# Shaping a minibinder against the RuvABC regulatory subunit

The target is the regulatory subunit of the RuvABC resolvasome from Pasteurellaceae, or a portion of that subunit. RuvABC processes Holliday junctions during DNA recombination.

Target sequence: MGFGPKLALAILSAMSVEQFAYAIEREELSKLTKIPGVGKKTAERLLVELKGKFKGVKQSDFFVESTHIPLSPSIESHSESSSDEAISALIALGYKPAEAEKMVKRVAKPELTSEQVIREALKAAL

Starting binder, 86 residues: SPPSLRELLRRLVRTGFEFEDSTSPREKRRLRRELVSTLEQIAEKVRGNLRLRETIIILTFFVKNAPPKYVMDFVIMAVIAVARAQ

A model of the two together, with the target as the first chain:
Amino acid sequence: MGFGPKLALAILSAMSVEQFAYAIEREELSKLTKIPGVGKKTAERLLVELKGKFKGVKQSDFFVESTHIPLSPSIESHSESSSDEAISALIALGYKPAEAEKMVKRVAKPELTSEQVIREALKAAL
Amino acid sequence: SPPSLRELLRRLVRTGFEFEDSTSPREKRRLRRELVSTLEQIAEKVRGNLRLRETIIILTFFVKNAPPKYVMDFVIMAVIAVARAQ
């Protein structure tokens, strides 16, 4: 019994990672089961495996802690193509921009996700 | 000297492909432990970005517990998460 990419993406997109970490550390089972694909058994497994892993989880209502910076949607947050994201990932790995563009161009196809493009580009290069 | 974030990411990717290519269950277990250790080092390297650190911790759990066929997927997700934060 294991955990697949669909579940991971559901967790990472359903709430902020801070909210998830807080729910784990506070053992808030009901909040975890609201994540698509997370039932009681899955939520209990997440608690068993992750409790204690998120140091410094903030207390919400009893200690004043404000998150001041909203996400900034005005900067390139939603218009990146699969190719642009793949290029950015290759640059993070240390490839020069022109090199990263060439690597992506060699493997990119319209049906591939950025993850698939990155994987194929790295497989060909490594 | 301690490895840079870039060096850790490159190690993660190489170890991930080695894990995917291995046909030995014993070797896969060793490589999975190496992947987890590398991700833990990445989490420490990015501790100044709490959201990223927590994302890496979640992905580490998945690398530790996923069926072998998905492990490389989580490796790539970690690379993307770091790249987005750059």
């Amino acid at each position: 019994m294991g955990f697949g990419p669909k579940l991971a993406l559901a967790i990472l997109s359903a709430m902020s990672v801070e909210q998830f970490a807080y729910a784990i550390e506070r053992e808030e089972l009901s909040k975890l089961t609201k994540i698509p694909g997370v039932g009681k058994k899955t939520a209990e497994r997440l608690l068993v495996e992750l409790k204690g892993k998120f140091k410094g989880v903030k207390q919400s209502d009893f200690f004043v802690e404000s998150t001041h910076i909203p996400l900034s949607p005005s900067i390139e947050s939603h218009s990146e193509s699969s190719s642009d994201e793949a290029i950015s990932a290759l640059i993070a790995l240390g490839y020069k921009p022109a090199e990263a563009e060439k690597m992506v161009k060699r493997v990119a196809k319209p049906e591939l996700t950025s993850e698939q493009v990155i994987r194929e580009a790295l497989k060909a290069a490594l | 000297s301690p490895p840079s974030l870039r060096e850790l990411l490159r190690r993660l990717v190489r170890t991930g492909f080695e894990f995917e290519d291995s046909t030995s269950p014993r070797e896969k277990r060793r490589l999975r432990r190496e992947l987890v250790s590398t991700l833990e080092q990445i989490a420490e390297k990015v501790r100044g970005n709490l959201r990223l650190r927590e994302t890496i911790i979640i992905l580490t759990f998945f690398v530790k517990n996923a069926p072998p066929k998905y492990v490389m997927d989580f490796v790539i997700m970690a690379v993307i998460a770091v790249a987005r934060a750059q």

The site spans two largely helical regions of the target. One, including F3, A8, V17, L46 and F54, faces helix 3 of the binder and the start of helix 4. The other, including A89, L93, I118, R119 and L122, faces helices 1 and 4.

All structures and binding effects here are computed and would need experimental confirmation. Each step mutates the best design so far and is compared with it.

## Step 1: T55P and A83Y

With T55P and A83Y, the binder's predicted hold on the target loosens. In helix 3, T55 only grazes target V17, whereas proline rests against V17 and I69. In helix 4, A83 lies against target A89, whereas tyrosine hydrogen-bonds to S88. Binder R51 and I58 both lose target V17.

Proline may distort its helix, and tyrosine may be too bulky, but their effects cannot be separated. Neither is kept.

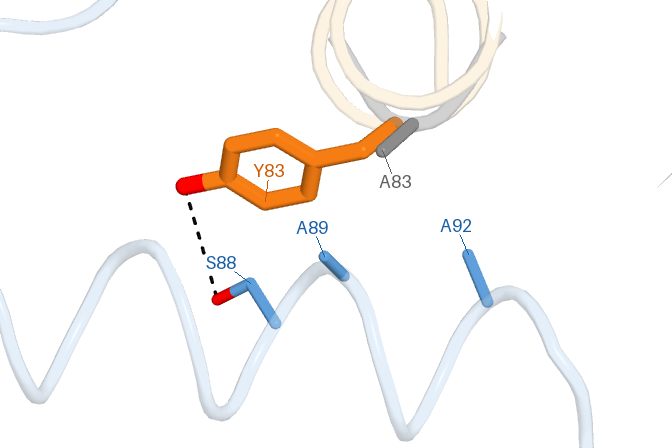
A83Y beside target S88, A89 and A92, with the old side chain gray, the new one orange and target residues blue. Here and below, any dashes link polar atoms that lie close in one sampled model; the description keeps to bonds found in a majority of the models.

## Step 2: E54L

If the binder carries E54L, it is predicted to bind more strongly. The helix 3 glutamate lies against target V17, A21 and F54 and hydrogen-bonds to the backbone of E18. Leucine gives up that bond but touches the same residues. Nearby, binder L50 meets target D61, binder R51 forms a salt bridge with target E65, and binder R53 bonds to the backbone of target K55.

This mostly nonpolar patch probably suits leucine because it avoids the cost of partly burying a charge. E54L is carried forward.

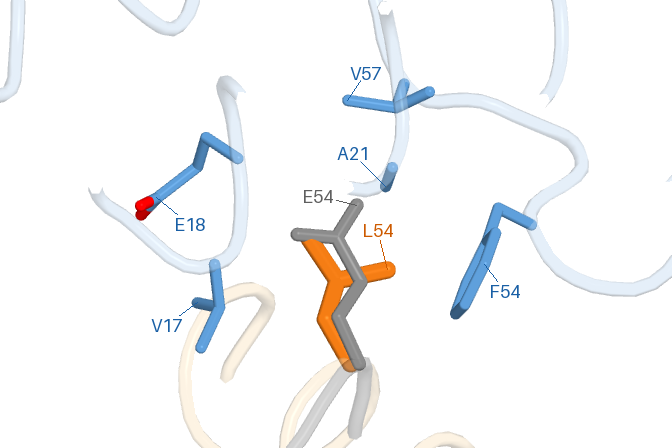
E54L among target V17, E18, A21, F54 and V57.

## Step 3: P67A

For the P67A variant, computed affinity falls. P67, in a binder loop, only brushes target F3, and alanine makes no lasting contact. Binder L50 gains target V57, while binder R51 loses its salt bridge to target E65.

So little direct contact hardly explains the result, although proline's rigidity may help position helices 3 and 4. The proline stays.

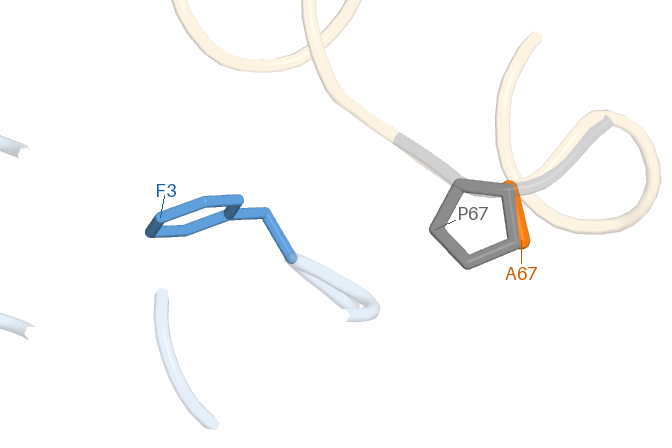
P67A near target F3.

## Step 4: R6Q and L52A

The model says that R6Q and L52A together strengthen the interface. In helix 1, glutamine lies against target L93 and G94, as arginine does. Position 52, in helix 3, has no persistent target contact as leucine or alanine. Elsewhere, binder V79 gains target A89.

The contacts offer no clear explanation, and neither mutation can take the credit alone. Both join E54L in the best design so far.

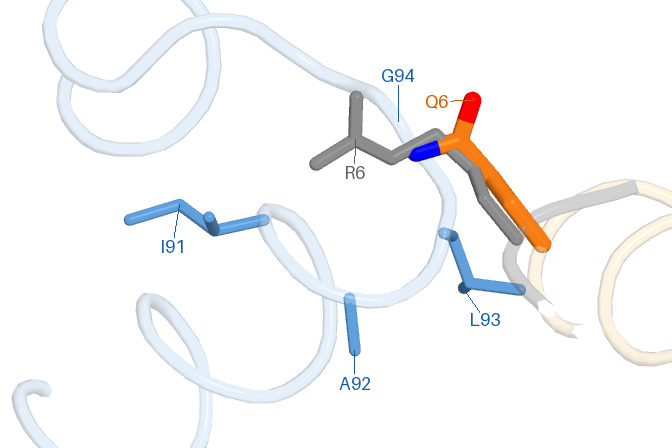
R6Q beside target I91, A92, L93 and G94.

## Step 5: F62L

What F62L does to predicted binding is weaken it. From helix 3, F62 spreads across target F3, L7, A8 and I11. Leucine retains F3 and A8 but misses L7 and I11, and binder L54 loses target V57.

Hydrophobicity alone seems insufficient, since covering this patch appears to take the reach of the ring. F62 stays.

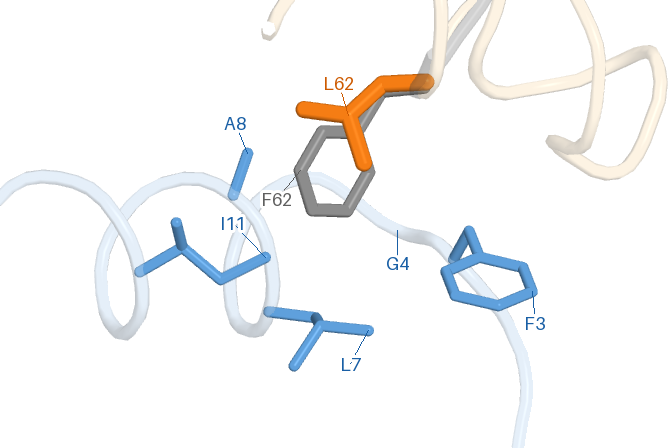
F62L with target F3, G4, L7, A8 and I11.

## Step 6: I80L

The I80L variant has a predicted affinity similar to that of the best design so far. Either isomer at this helix 4 position touches target E85, E115 and I118. Binder I76 gains target R119 as binder F17 loses it, and binder M77 gains target E115.

The surface apparently accommodates either branching pattern through small adjustments. With no clear advantage, I80L is set aside.

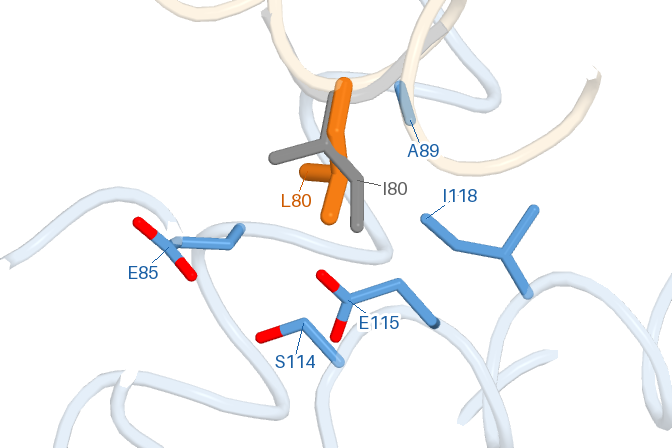
I80L among target E85, A89, S114, E115 and I118.

## Step 7: F61Y and M72A

With F61Y and M72A, the modelled hold on the target loosens. At position 61 in helix 3, both rings contact target F3, L46, E49 and L50. In helix 4, M72 lies along target R119, which alanine scarcely reaches. Binder T55 and D73 gain target L71 and P5, respectively.

A hydroxyl in mostly nonpolar surroundings, lost packing against R119, or both could be responsible. The pair is discarded.

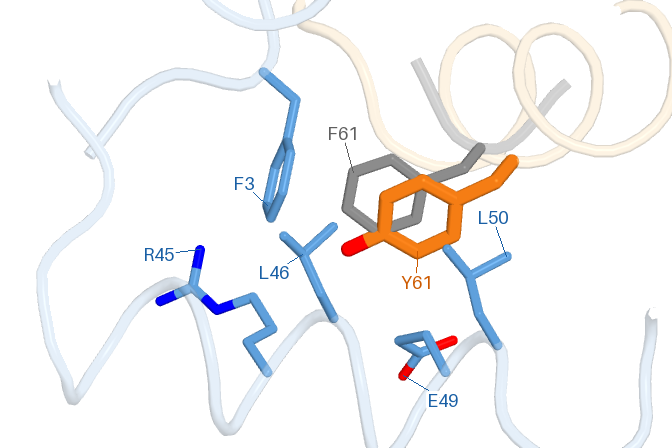
F61Y with target F3, R45, L46, E49 and L50.

## Step 8: N65H

If the binder carries N65H, it is expected to bind about as strongly. N65, in helix 3, touches target F3 and hydrogen-bonds to R45. Histidine preserves these interactions and adds packing and a hydrogen bond with target E49.

A new hydrogen bond replaces bonds to water, which may explain why it brings little net benefit. N65 is retained.

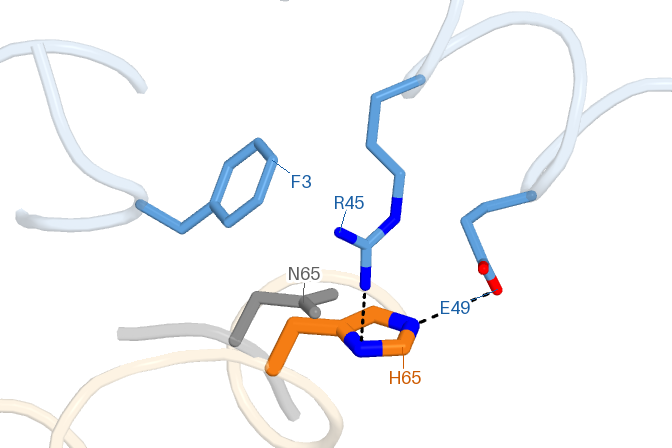
N65H beside target F3, R45 and E49.

## Step 9: F61Y

For F61Y alone, predicted affinity falls. The helix 3 ring again keeps its contacts with target F3, L46, E49 and L50, and the hydroxyl gains no hydrogen bond to the target.

Tyrosine is thus unfavorable in the model even without M72A, plausibly because its hydroxyl sheds water without compensation. The effect of M72A alone remains unknown. F61 stays.

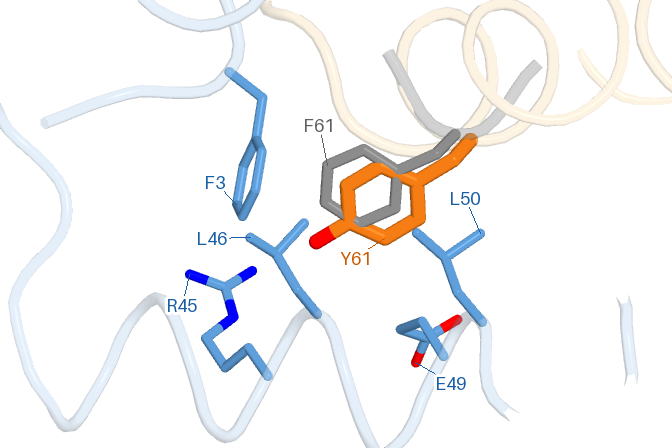
F61Y among target F3, R45, L46, E49 and L50.

## Step 10: E20L and V79I

The model says that E20L and V79I leave the interface about as strong. In helix 1, leucine gives up the salt bridge from E20 to target R119 and makes only glancing contact. In helix 4, isoleucine touches target A89 and L93, just as V79 does.

Either the salt bridge contributes little or the larger side chain at 79 offsets its loss. Neither mutation is adopted.

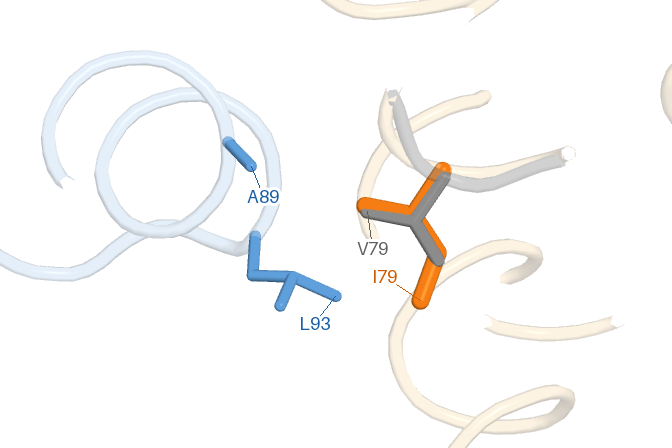
V79I beside target A89 and L93.

## Step 11: F74Y

The predicted effect of F74Y is to weaken binding. F74, in helix 4, rests on target G4, P5 and A8. Tyrosine still lies against P5 and A8 and hydrogen-bonds to the backbone of target F3 and G4, while binder I58 gains target L12.

The new bonds may fail to repay the cost of desolvating the hydroxyl and altering the fit against G4. F74 is kept.

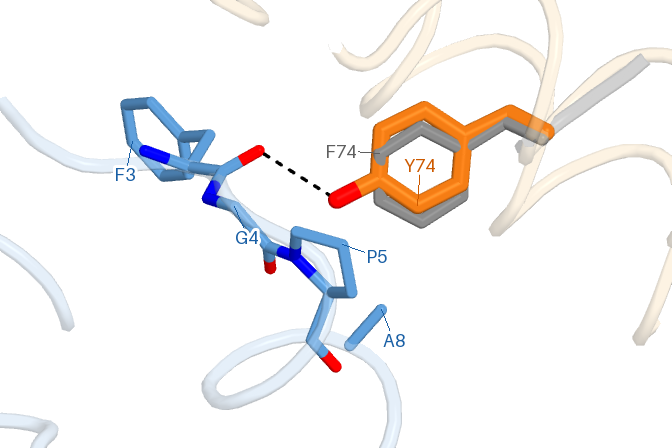
F74Y with target F3, G4, P5 and A8.

## Step 12: R10E

The R10E variant has lower computed affinity than the best design so far. From helix 1, R10 lies against target L93 and donates a hydrogen bond to its backbone. Glutamate hardly reaches that residue.

It is shorter and cannot donate such a bond, which probably accounts for the loss. R10 stays.

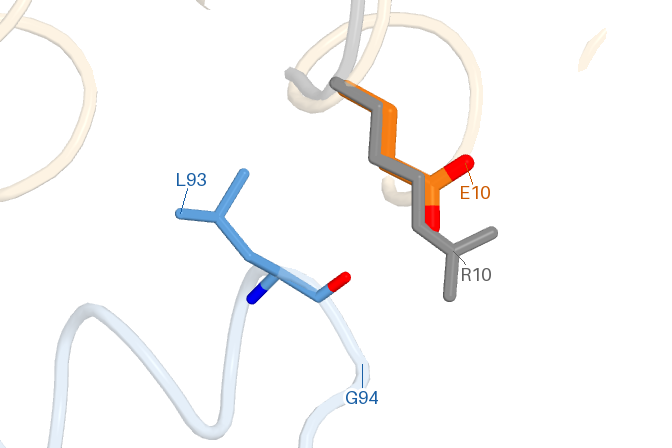
R10E near target L93 and G94.

## Step 13: V13I and I76M

With V13I and I76M, the predicted hold loosens sharply. In helix 1, isoleucine keeps the contacts of V13 with target L93 and L122. In helix 4, methionine keeps those of I76 with target E115 and I118 and adds R119. Binder V79 loses target A89.

These modest contact changes do not explain so large a drop. A bulkier residue at 13 or a longer one at 76 may crowd the interface, but neither is tested alone. Both are dropped.

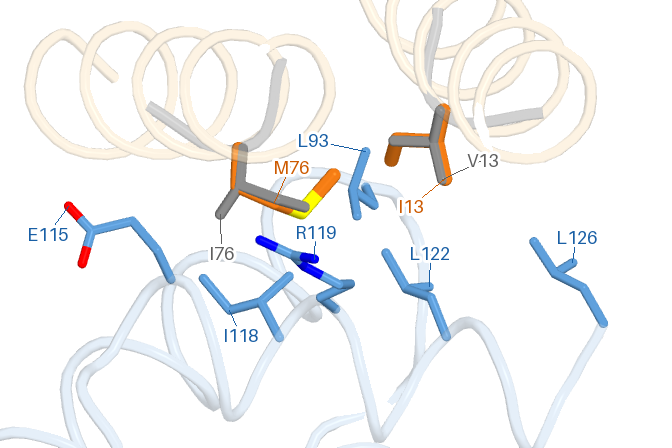
I76M and V13I with target L93, E115, I118, R119, L122 and L126.

## Step 14: R10F and F62L

If the binder carries R10F and F62L, it is predicted to bind less strongly. In helix 1, phenylalanine touches target L126, abandoning the packing and backbone bond of R10 with L93. In helix 3, leucine again keeps target F3 and A8 but loses L7 and I11.

F62L is already unfavorable alone, so the contribution of R10F is uncertain, except that it provides no rescue. Neither is kept.

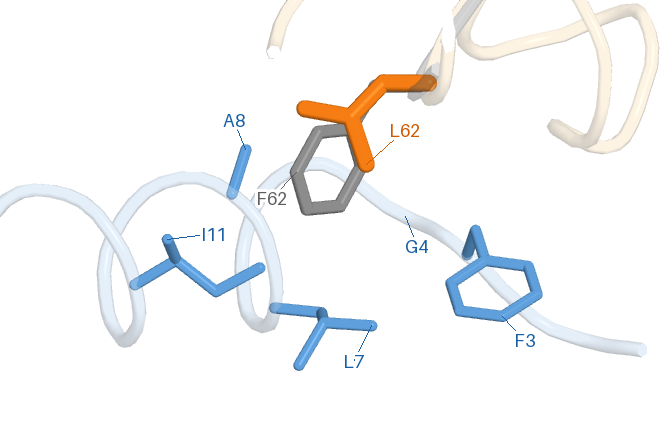
F62L beside target F3, G4, L7, A8 and I11.

## Step 15: R84N

For the R84N variant, predicted affinity stays about level. In helix 4, the salt bridge from R84 to target E85 becomes a hydrogen bond from asparagine.

A neutral polar partner seems to serve this glutamate about as well as a charged one. R84 remains in place.

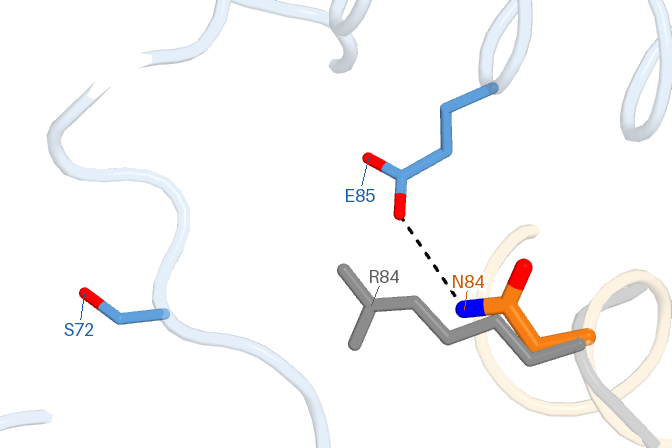
R84N with target S72 and E85.

## Step 16: E20F and F74T

The model says that E20F and F74T weaken the interface. In helix 1, phenylalanine replaces the salt bridge to target R119 with packing. In helix 4, threonine loses the ring's contacts with target G4, P5 and A8. Binder D73 and M77 pick up target P5, and target V57 passes from binder L54 to binder L50.

Losing the ring at 74 is the likelier cause, though the pairing leaves this unproven. Both mutations are discarded.

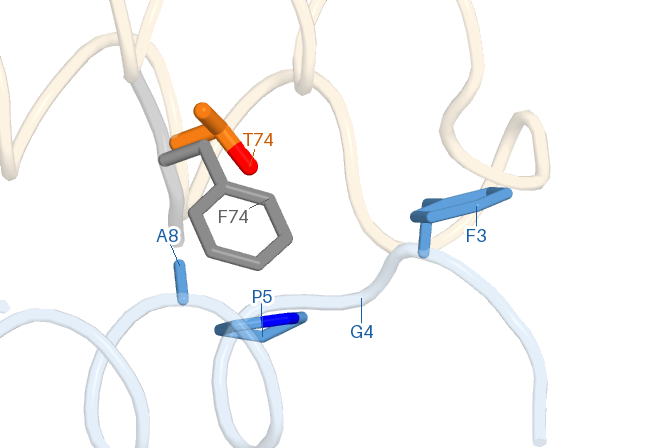
F74T near target F3, G4, P5 and A8.

## Step 17: A83K

What A83K does to modelled binding is weaken it greatly. In the best design so far, this helix 4 alanine sits against target S88 and A89; lysine instead meets S88 and A92. Binder L9, R10 and L54 lose their packing with target A92, L93 and V57, respectively.

These scattered losses suggest that a long, charged side chain pries the surfaces apart. A lack of room would also fit step 1, although A83Y is not isolated there. A83 stays.

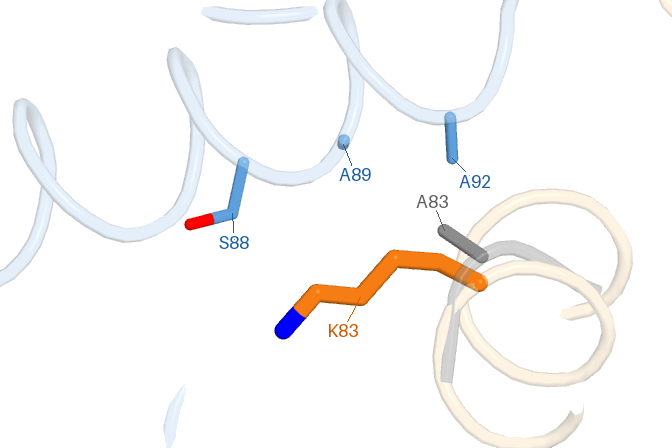
A83K beside target S88, A89 and A92.

## The resulting design

The best design overall comes from step 4 and carries R6Q, L52A and E54L. Its predicted binding is far better than that of the starting design, and its interface is modelled with confidence.

Final sequence: SPPSLQELLRRLVRTGFEFEDSTSPREKRRLRRELVSTLEQIAEKVRGNLRARLTIIILTFFVKNAPPKYVMDFVIMAVIAVARAQ

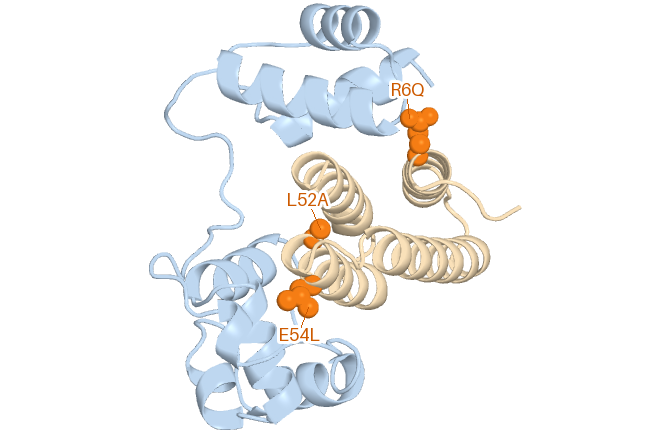
The final complex, with the target pale blue, the binder pale orange and the side chains changed by R6Q, L52A and E54L as orange spheres.

## What this target wants from a binder

In the region around target F3 and V17, the predictions favor nonpolar side chains of suitable shape. Binder position 54 prefers leucine to glutamate against target V17, A21 and F54. Phenylalanine is favored at 61 against target L46 and L50, at 62 against L7 and I11, and at 74 over G4 and P5. Tyrosine at 61 or 74 and leucine at 62 are best avoided, and the loop favors proline over alanine at 67.

Around target L93, the predictions favor arginine at binder position 10 to reach the backbone, and a small residue at 83, where lysine is strongly disfavored. Binder V13 and I76 are safest left alone, given the large predicted cost of changing them together. Binder Q6 and the noncontacting A52 are supported only as a pair.

The model is more tolerant at binder positions 65, 80 and 84, and of the joint change at 20 and 79. Added hydrogen bonds do not reliably help. Overall, the predictions favor covering the nonpolar patches closely, without adding hydroxyls to the interface rings or bulk where the helices already meet.